The target was an Lrp/AsnC family transcriptional regulator from Halosolutus.

Target sequence, possibly a single domain: MGDSDTIDRELLLAVLDESQPATVPDLAASLDAHPMTVERHCERLQRSGEIRQCTGGAYTLSEGVRTDRTAAD

Starting nanobody, numbered sequentially along the chain: QVQLVESGGGLVQAGGSLRLSCTASGYISPFNSMAWYRQAPGKERELVAAITKDGSTNYADSVKGRFTISRDNTKNTVSLQMDSLKPEDTAVYYCNAELFVPVTGSVLEFWGQGTQVTVSS

The predicted pose of the binder on its target:
Amino acid sequence: MGDSDTIDRELLLAVLDESQPATVPDLAASLDAHPMTVERHCERLQRSGEIRQCTGGAYTLSEGVRTDRTAAD
Amino acid sequence: QVQLVESGGGLVQAGGSLRLSCTASGYISPFNSMAWYRQAPGKERELVAAITKDGSTNYADSVKGRFTISRDNTKNTVSLQMDSLKPEDTAVYYCNAELFVPVTGSVLEFWGQGTQVTVSS
Repeated sequence: MGDSDTIDRELLLAVLDESQPATVPDLAASLDAHPMTVERHCERLQRSGEIRQCTGGAYTLSEGVRTDRTAAD
Repeated sequence: QVQLVESGGGLVQAGGSLRLSCTASGYISPFNSMAWYRQAPGKERELVAAITKDGSTNYADSVKGRFTISRDNTKNTVSLQMDSLKPEDTAVYYCNAELFVPVTGSVLEFWGQGTQVTVSS
């Protein structure tokens, strides 16, 4: 489990793009991070408009957000 | 964009050594596997070495005993120590990382831009 507030923003968005709608526990499992740390990052990304919370508490990417899940595309 | 950045490439004489490093823009602990691939002109990209999050390693036969992959989660780096280099090792070396997404069962894959290694006689 990571011990810093430095979850890579781009990695979080790539994981969310793959698994959306995703809950904080789903994201934490993929990111090898504490759920509270993931939640703080999700709150920040929501405030910036990059993600939004669905009915039921899961997160999705906001419309128009692109991620690059593979560098080889 | 997730970024993997390679460094340490260059020109070296046969028999020499180089150490490649790959740094992720964030922490590397979530990546199930990190690896080095290489591609020489006119050839297909090939696996050189891979290391899992639990430290298991795998090497191409052509580099066994000469190359060592290592992973340091505290420095967020994966390195490839290349000893006893041969002209045949000349290639662009690419860092690769894989992340397993448990909820979907999918694997996300990320690549660096590559670093040139040239071994002269």

All structures and binding effects described here were computed, and none was measured.

The first candidate carried F110W in CDR3, and predicted binding was essentially unchanged. The binder's F110 had rested against target L11 and A14, a nonpolar patch on a helix. Tryptophan kept only the L11 contact, so the larger ring brought no evident advantage. The starting design remained the current lead.

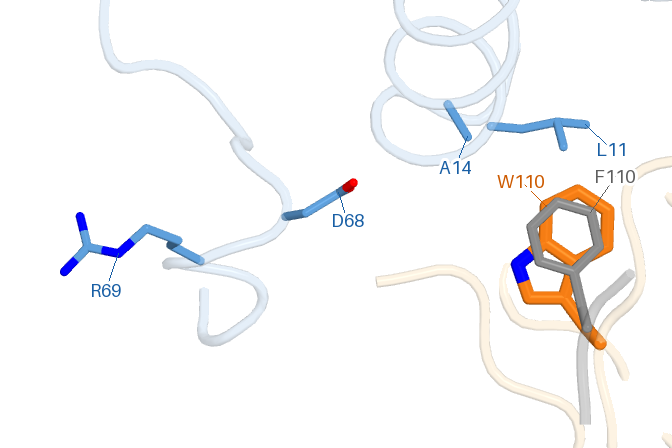
F110W is shown with the old side chain in gray, the new one in orange, and target L11, A14, D68 and R69 in blue. Throughout, dashed lines are the polar contacts of just the one model drawn; the discussion ignores those that don't recur across predictions.

L99E/F110Q was predicted to impair binding severely. Binder L99 had covered target L11 and V15, while F110 covered L11 and A14, and with both replaced the nanobody could not be placed reliably. Putting charged and polar groups on this hydrophobic surface was the likely cause, although the share of each substitution could not be separated.

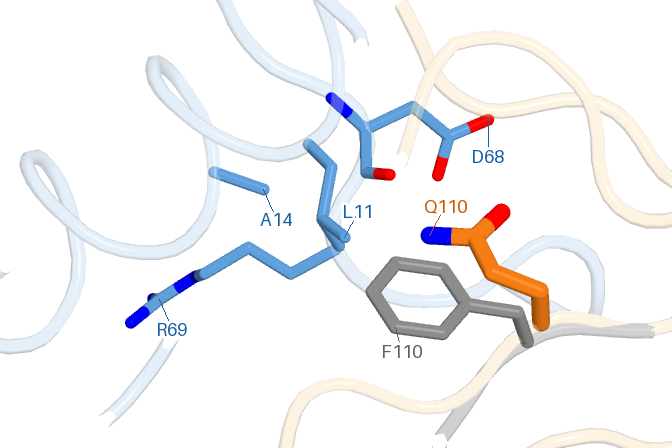
F110Q is overlaid on the earlier design's pose beside target L11, A14, D68 and R69.

F100Y, also in CDR3, performed about as well as the current lead in silico and was not retained. Both rings only grazed target S30, which suggested that the added hydroxyl had little to engage.

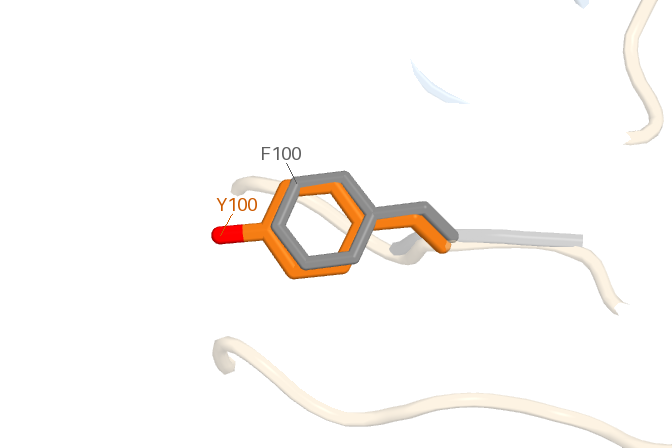
F100Y is shown with no target residue near enough to draw.

With S29Y in CDR1, predicted binding was much weaker. The serine had sat just within reach of target D32, and the tyrosine candidate yielded no dependable complex. A bulky ring may not have fitted there, even though the original side chain made so little contact.

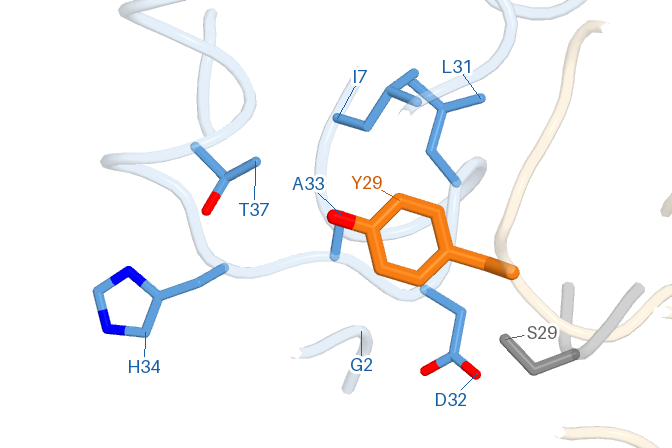
S29Y is superimposed on the earlier pose among target residues including I7, L31, D32 and H34.

G26P/F110S underperformed by a wide margin in silico. Binder G26 had only brushed target D8, whereas F110 had covered target L11 and A14, and no credible binding mode remained. Proline could have restricted the CDR1 backbone, and serine removed a hydrophobic ring; either or both might have been responsible.

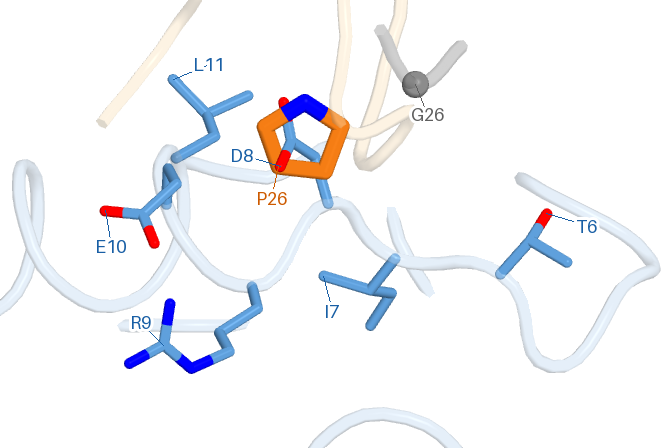
G26P is laid onto the earlier pose alongside target residues T6 through L11.

F110N alone was predicted to impair binding sharply. The ring that had lain on target L11 and A14 became a small polar amide, and the nanobody's placement became uncertain. Read alongside the tolerated tryptophan, this single substitution suggested that position 110 needed a large, mostly nonpolar side chain.

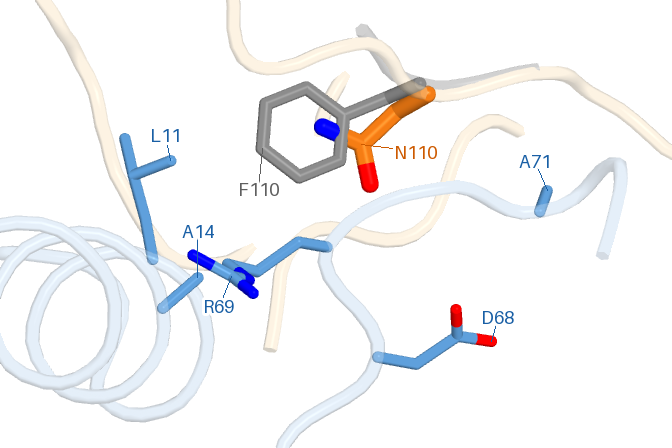
F110N is placed on the earlier pose near target L11, A14, D68, R69 and A71.

Y27V in CDR1 was predicted to improve binding and became the current lead. The tyrosine had leaned on target I7 and hydrogen-bonded to the backbone of target L31. Valine instead lay against target T6, and their backbones formed a hydrogen bond. The compact, beta-branched residue may have let CDR1 approach this target loop closely enough for the main chains to pair.

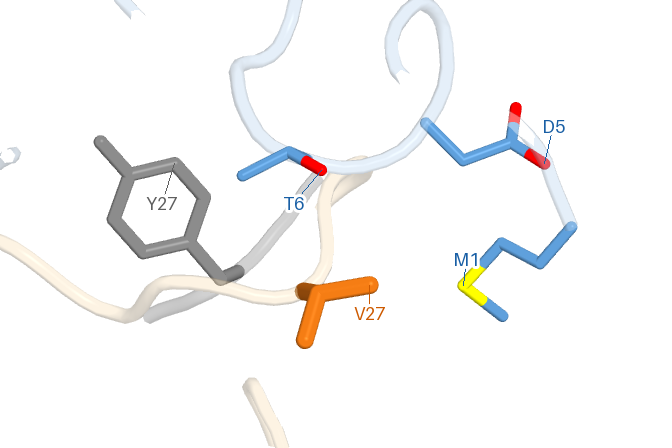
Y27V is shown near target M1, D5 and T6, with the old binder laid onto the new pose.

Adding P102L to that design made predicted binding far weaker. The CDR3 proline had nestled against target A29 and S30, while the leucine candidate had no trustworthy docked arrangement. Since leucine is also nonpolar, the loss probably reflected proline's compact shape or its restraint on the loop.

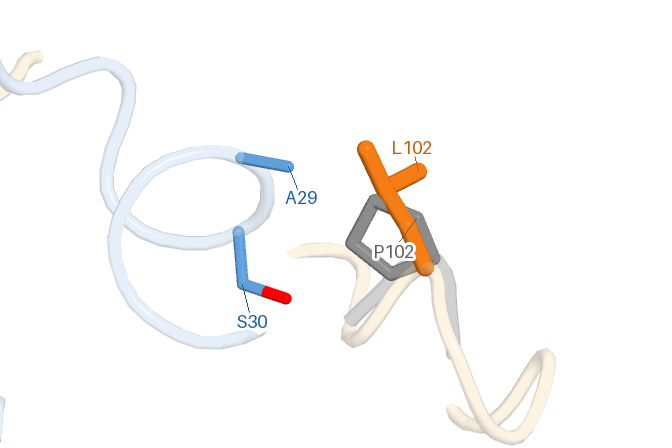
P102L is shown beside target A29 and S30.

P30V/T104S underperformed the current lead in silico. Binder P30 had touched both target L11 and L31, but valine reached only L31. At binder position 104, serine preserved the hydrogen bond to target E18 and lost threonine's contact with S19. Binder L108 gained a contact with target R69, apparently too little to offset the thinner packing, and neither substitution could be blamed alone.

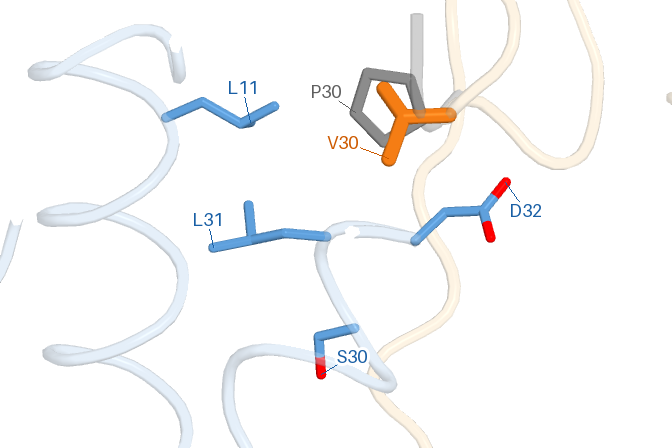
P30V is shown with target L11, S30, L31 and D32.

I28L left predicted binding about where it was and was not carried forward. The binder's isoleucine had contacted target A33, whereas leucine found no consistent partner. That contact therefore seemed dispensable.

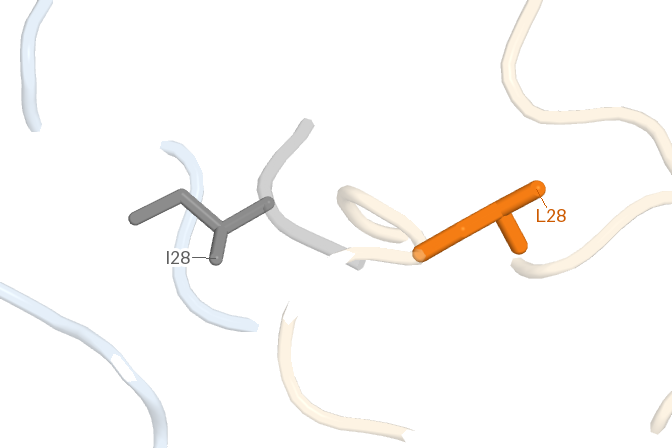
I28L is shown with the old binder overlaid on the new pose and no target residue within drawing range.

S106K/F110Y was predicted to impair binding greatly. Binder S106 had sat against target E18 and hydrogen-bonded to it, and F110 had contacted target L11; the new candidate gave no reliable complex. Although lysine complements glutamate in charge, it may have been too long to replace that close hydrogen bond. Tyrosine's hydroxyl could also have been unwelcome on the nonpolar patch.

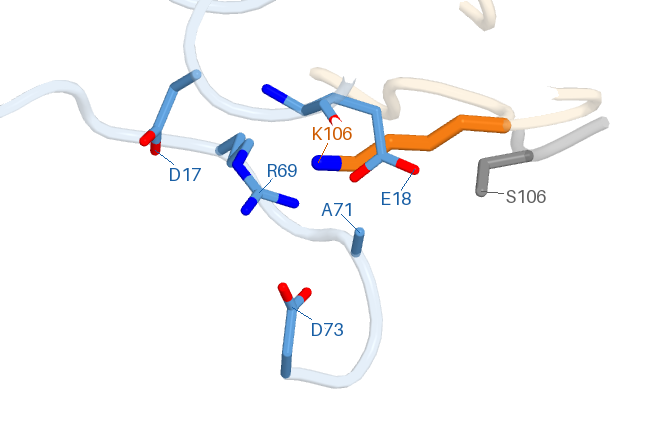
S106K is overlaid on the earlier pose near target D17, E18, R69, A71 and D73.

T104R/E109T outperformed the current lead in silico, and both substitutions were kept alongside Y27V. Arginine gave up threonine's hydrogen bond to target E18, stayed against S19 and bonded to the backbone of target S19 and Q20. Its long side chain and multiple donors are well suited to reaching backbone carbonyls. Binder E109 had lacked a stable contact, and threonine lightly touched target T70. Meanwhile, binder P102 lost its packing with target A29, as did binder S106 with target E18. Both substitutions made the binder's charge more positive, which may have suited this acidic target, but their effects were not isolated.

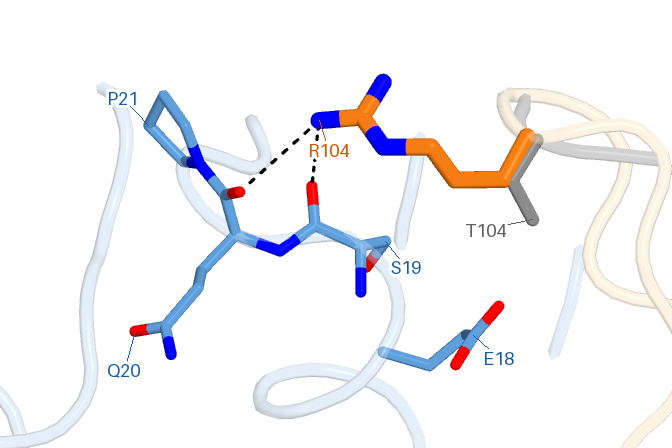
T104R is shown next to target E18, S19, Q20 and P21.

With F31Y/L99V, predicted binding was stronger, and this candidate became the current lead. Both positions contacted target L11 before and after. The visible gains lay elsewhere: binder F100 formed a backbone hydrogen bond to target S30, and the main-chain bond between binder V27 and target T6 reappeared. The pair may have helped the loops settle around L11, though neither substitution could be credited separately.

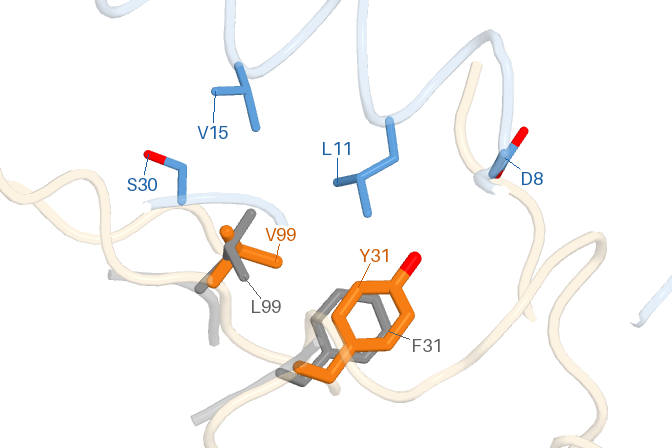
F31Y/L99V is shown with target D8, L11, V15 and S30.

S29R/P30G underperformed badly in silico. Binder S29 had skimmed target L31 and D32, and arginine made only glancing contact with S4 and D32. Glycine lost proline's packing against target L11 and L31, merely brushing S30 and L31. The hydrogen bonds from binder V27 to target T6 and binder F100 to target S30 also disappeared, suggesting that a looser or displaced CDR1 disturbed the wider interface.

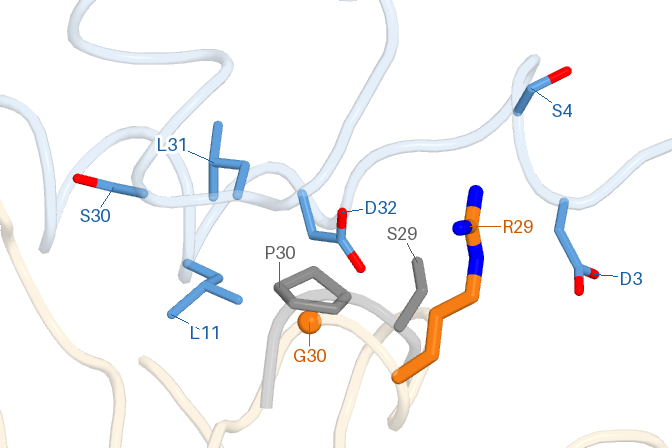
S29R/P30G is shown among target D3, S4, L11, S30, L31 and D32.

P30V/F100N made no appreciable difference to predicted binding, so the current lead stood. This time valine reached both target L11 and L31, as proline had. Asparagine retained the backbone hydrogen bond to target S30, consistent with a bond that did not require an aromatic side chain. Binder V27 lost its bond to target T6 and binder V99 its contact with target L11; the contacts did not explain why this cost so little.

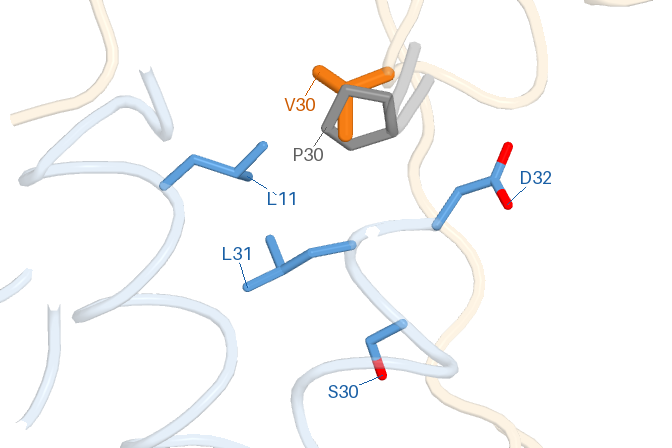
P30V is shown beside target L11, S30, L31 and D32.

F100N/F110W was roughly level with the current lead in silico and was not adopted. Binder position 100 again kept its backbone bond to target S30. Tryptophan covered target L11 and A14, as phenylalanine had, and added a hydrogen bond to the backbone of target D68, but the candidate showed no net benefit.

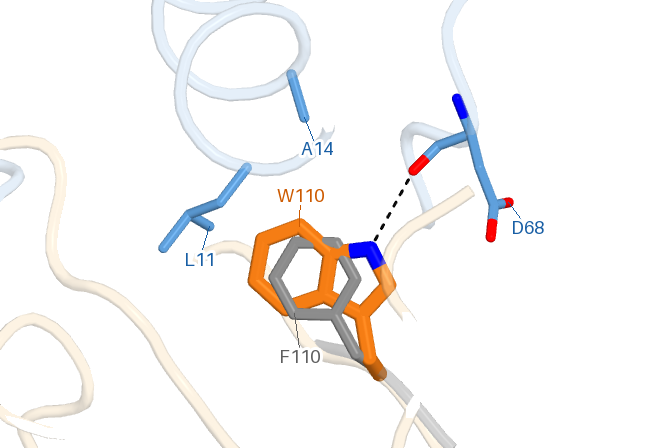
F110W is shown with target L11, A14 and D68.

For G26Y/V99Y, predicted binding was much weaker. Binder G26 had lain at the fringe of target S4, T6 and D8, and V99 had rested on target L11. With tyrosine at both positions, no convincing complex emerged. Crowding at either site was plausible, as was the loss of glycine's backbone freedom.

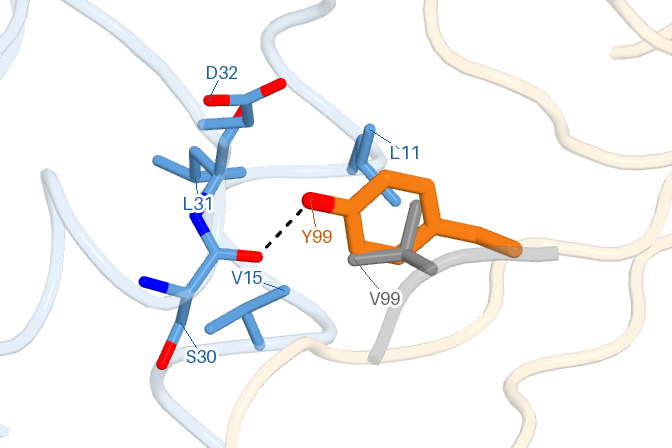
V99Y is shown near target L11, V15, S30, L31 and D32.

The best design overall carried Y27V/F31Y/L99V/T104R/E109T. It far outperformed the starting nanobody in silico, and its interface was predicted with moderate confidence.

Final sequence: QVQLVESGGGLVQAGGSLRLSCTASGVISPYNSMAWYRQAPGKERELVAAITKDGSTNYADSVKGRFTISRDNTKNTVSLQMDSLKPEDTAVYYCNAEVFVPVRGSVLTFWGQGTQVTVSS

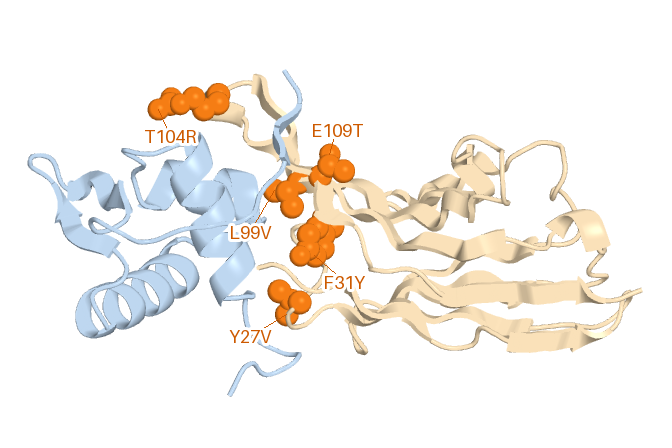
The whole final complex is shown with the target in pale blue, the binder in pale orange and the side chains that differ from the start as orange spheres.

Overall, the predictions favored a binder that covered the target's hydrophobic L11, A14, V15 and L31 with closely fitting nonpolar surface. Binder V2, P30, Y31, V99 and F110 gathered around target L11, while binder L108 spanned target A14, V15 and E18. Position 110 accepted phenylalanine or tryptophan, position 31 stayed aromatic, and position 99 fared best with a modest aliphatic residue. Proline was preferred at 102 and was the safer choice at 30, although valine was tolerated there in one combination.

Around that core, the favored design had a compact valine at 27 pairing with the backbone of target T6, a small hydroxyl at 106 bonding to target E18, and arginine at 104 reaching the backbone of target S19 and Q20. Its model also showed main-chain bonds from binder V107 and T109 to target A72 and T70, respectively, and a salt bridge from binder K53 to target D32, none of them probed individually. Binder positions 28 and 100 tolerated the substitutions tried.

The predictions argued against a small polar residue at binder position 110, tyrosine at 29 and leucine at 102. From paired substitutions only, they also cautioned against replacing G26, putting charge or a large ring at 99, combining arginine at 29 with glycine at 30, or combining lysine at 106 with tyrosine at 110. Added positive charge was not enough on this acidic target, and accompanied stronger predicted binding only where the hydrophobic core stayed in place.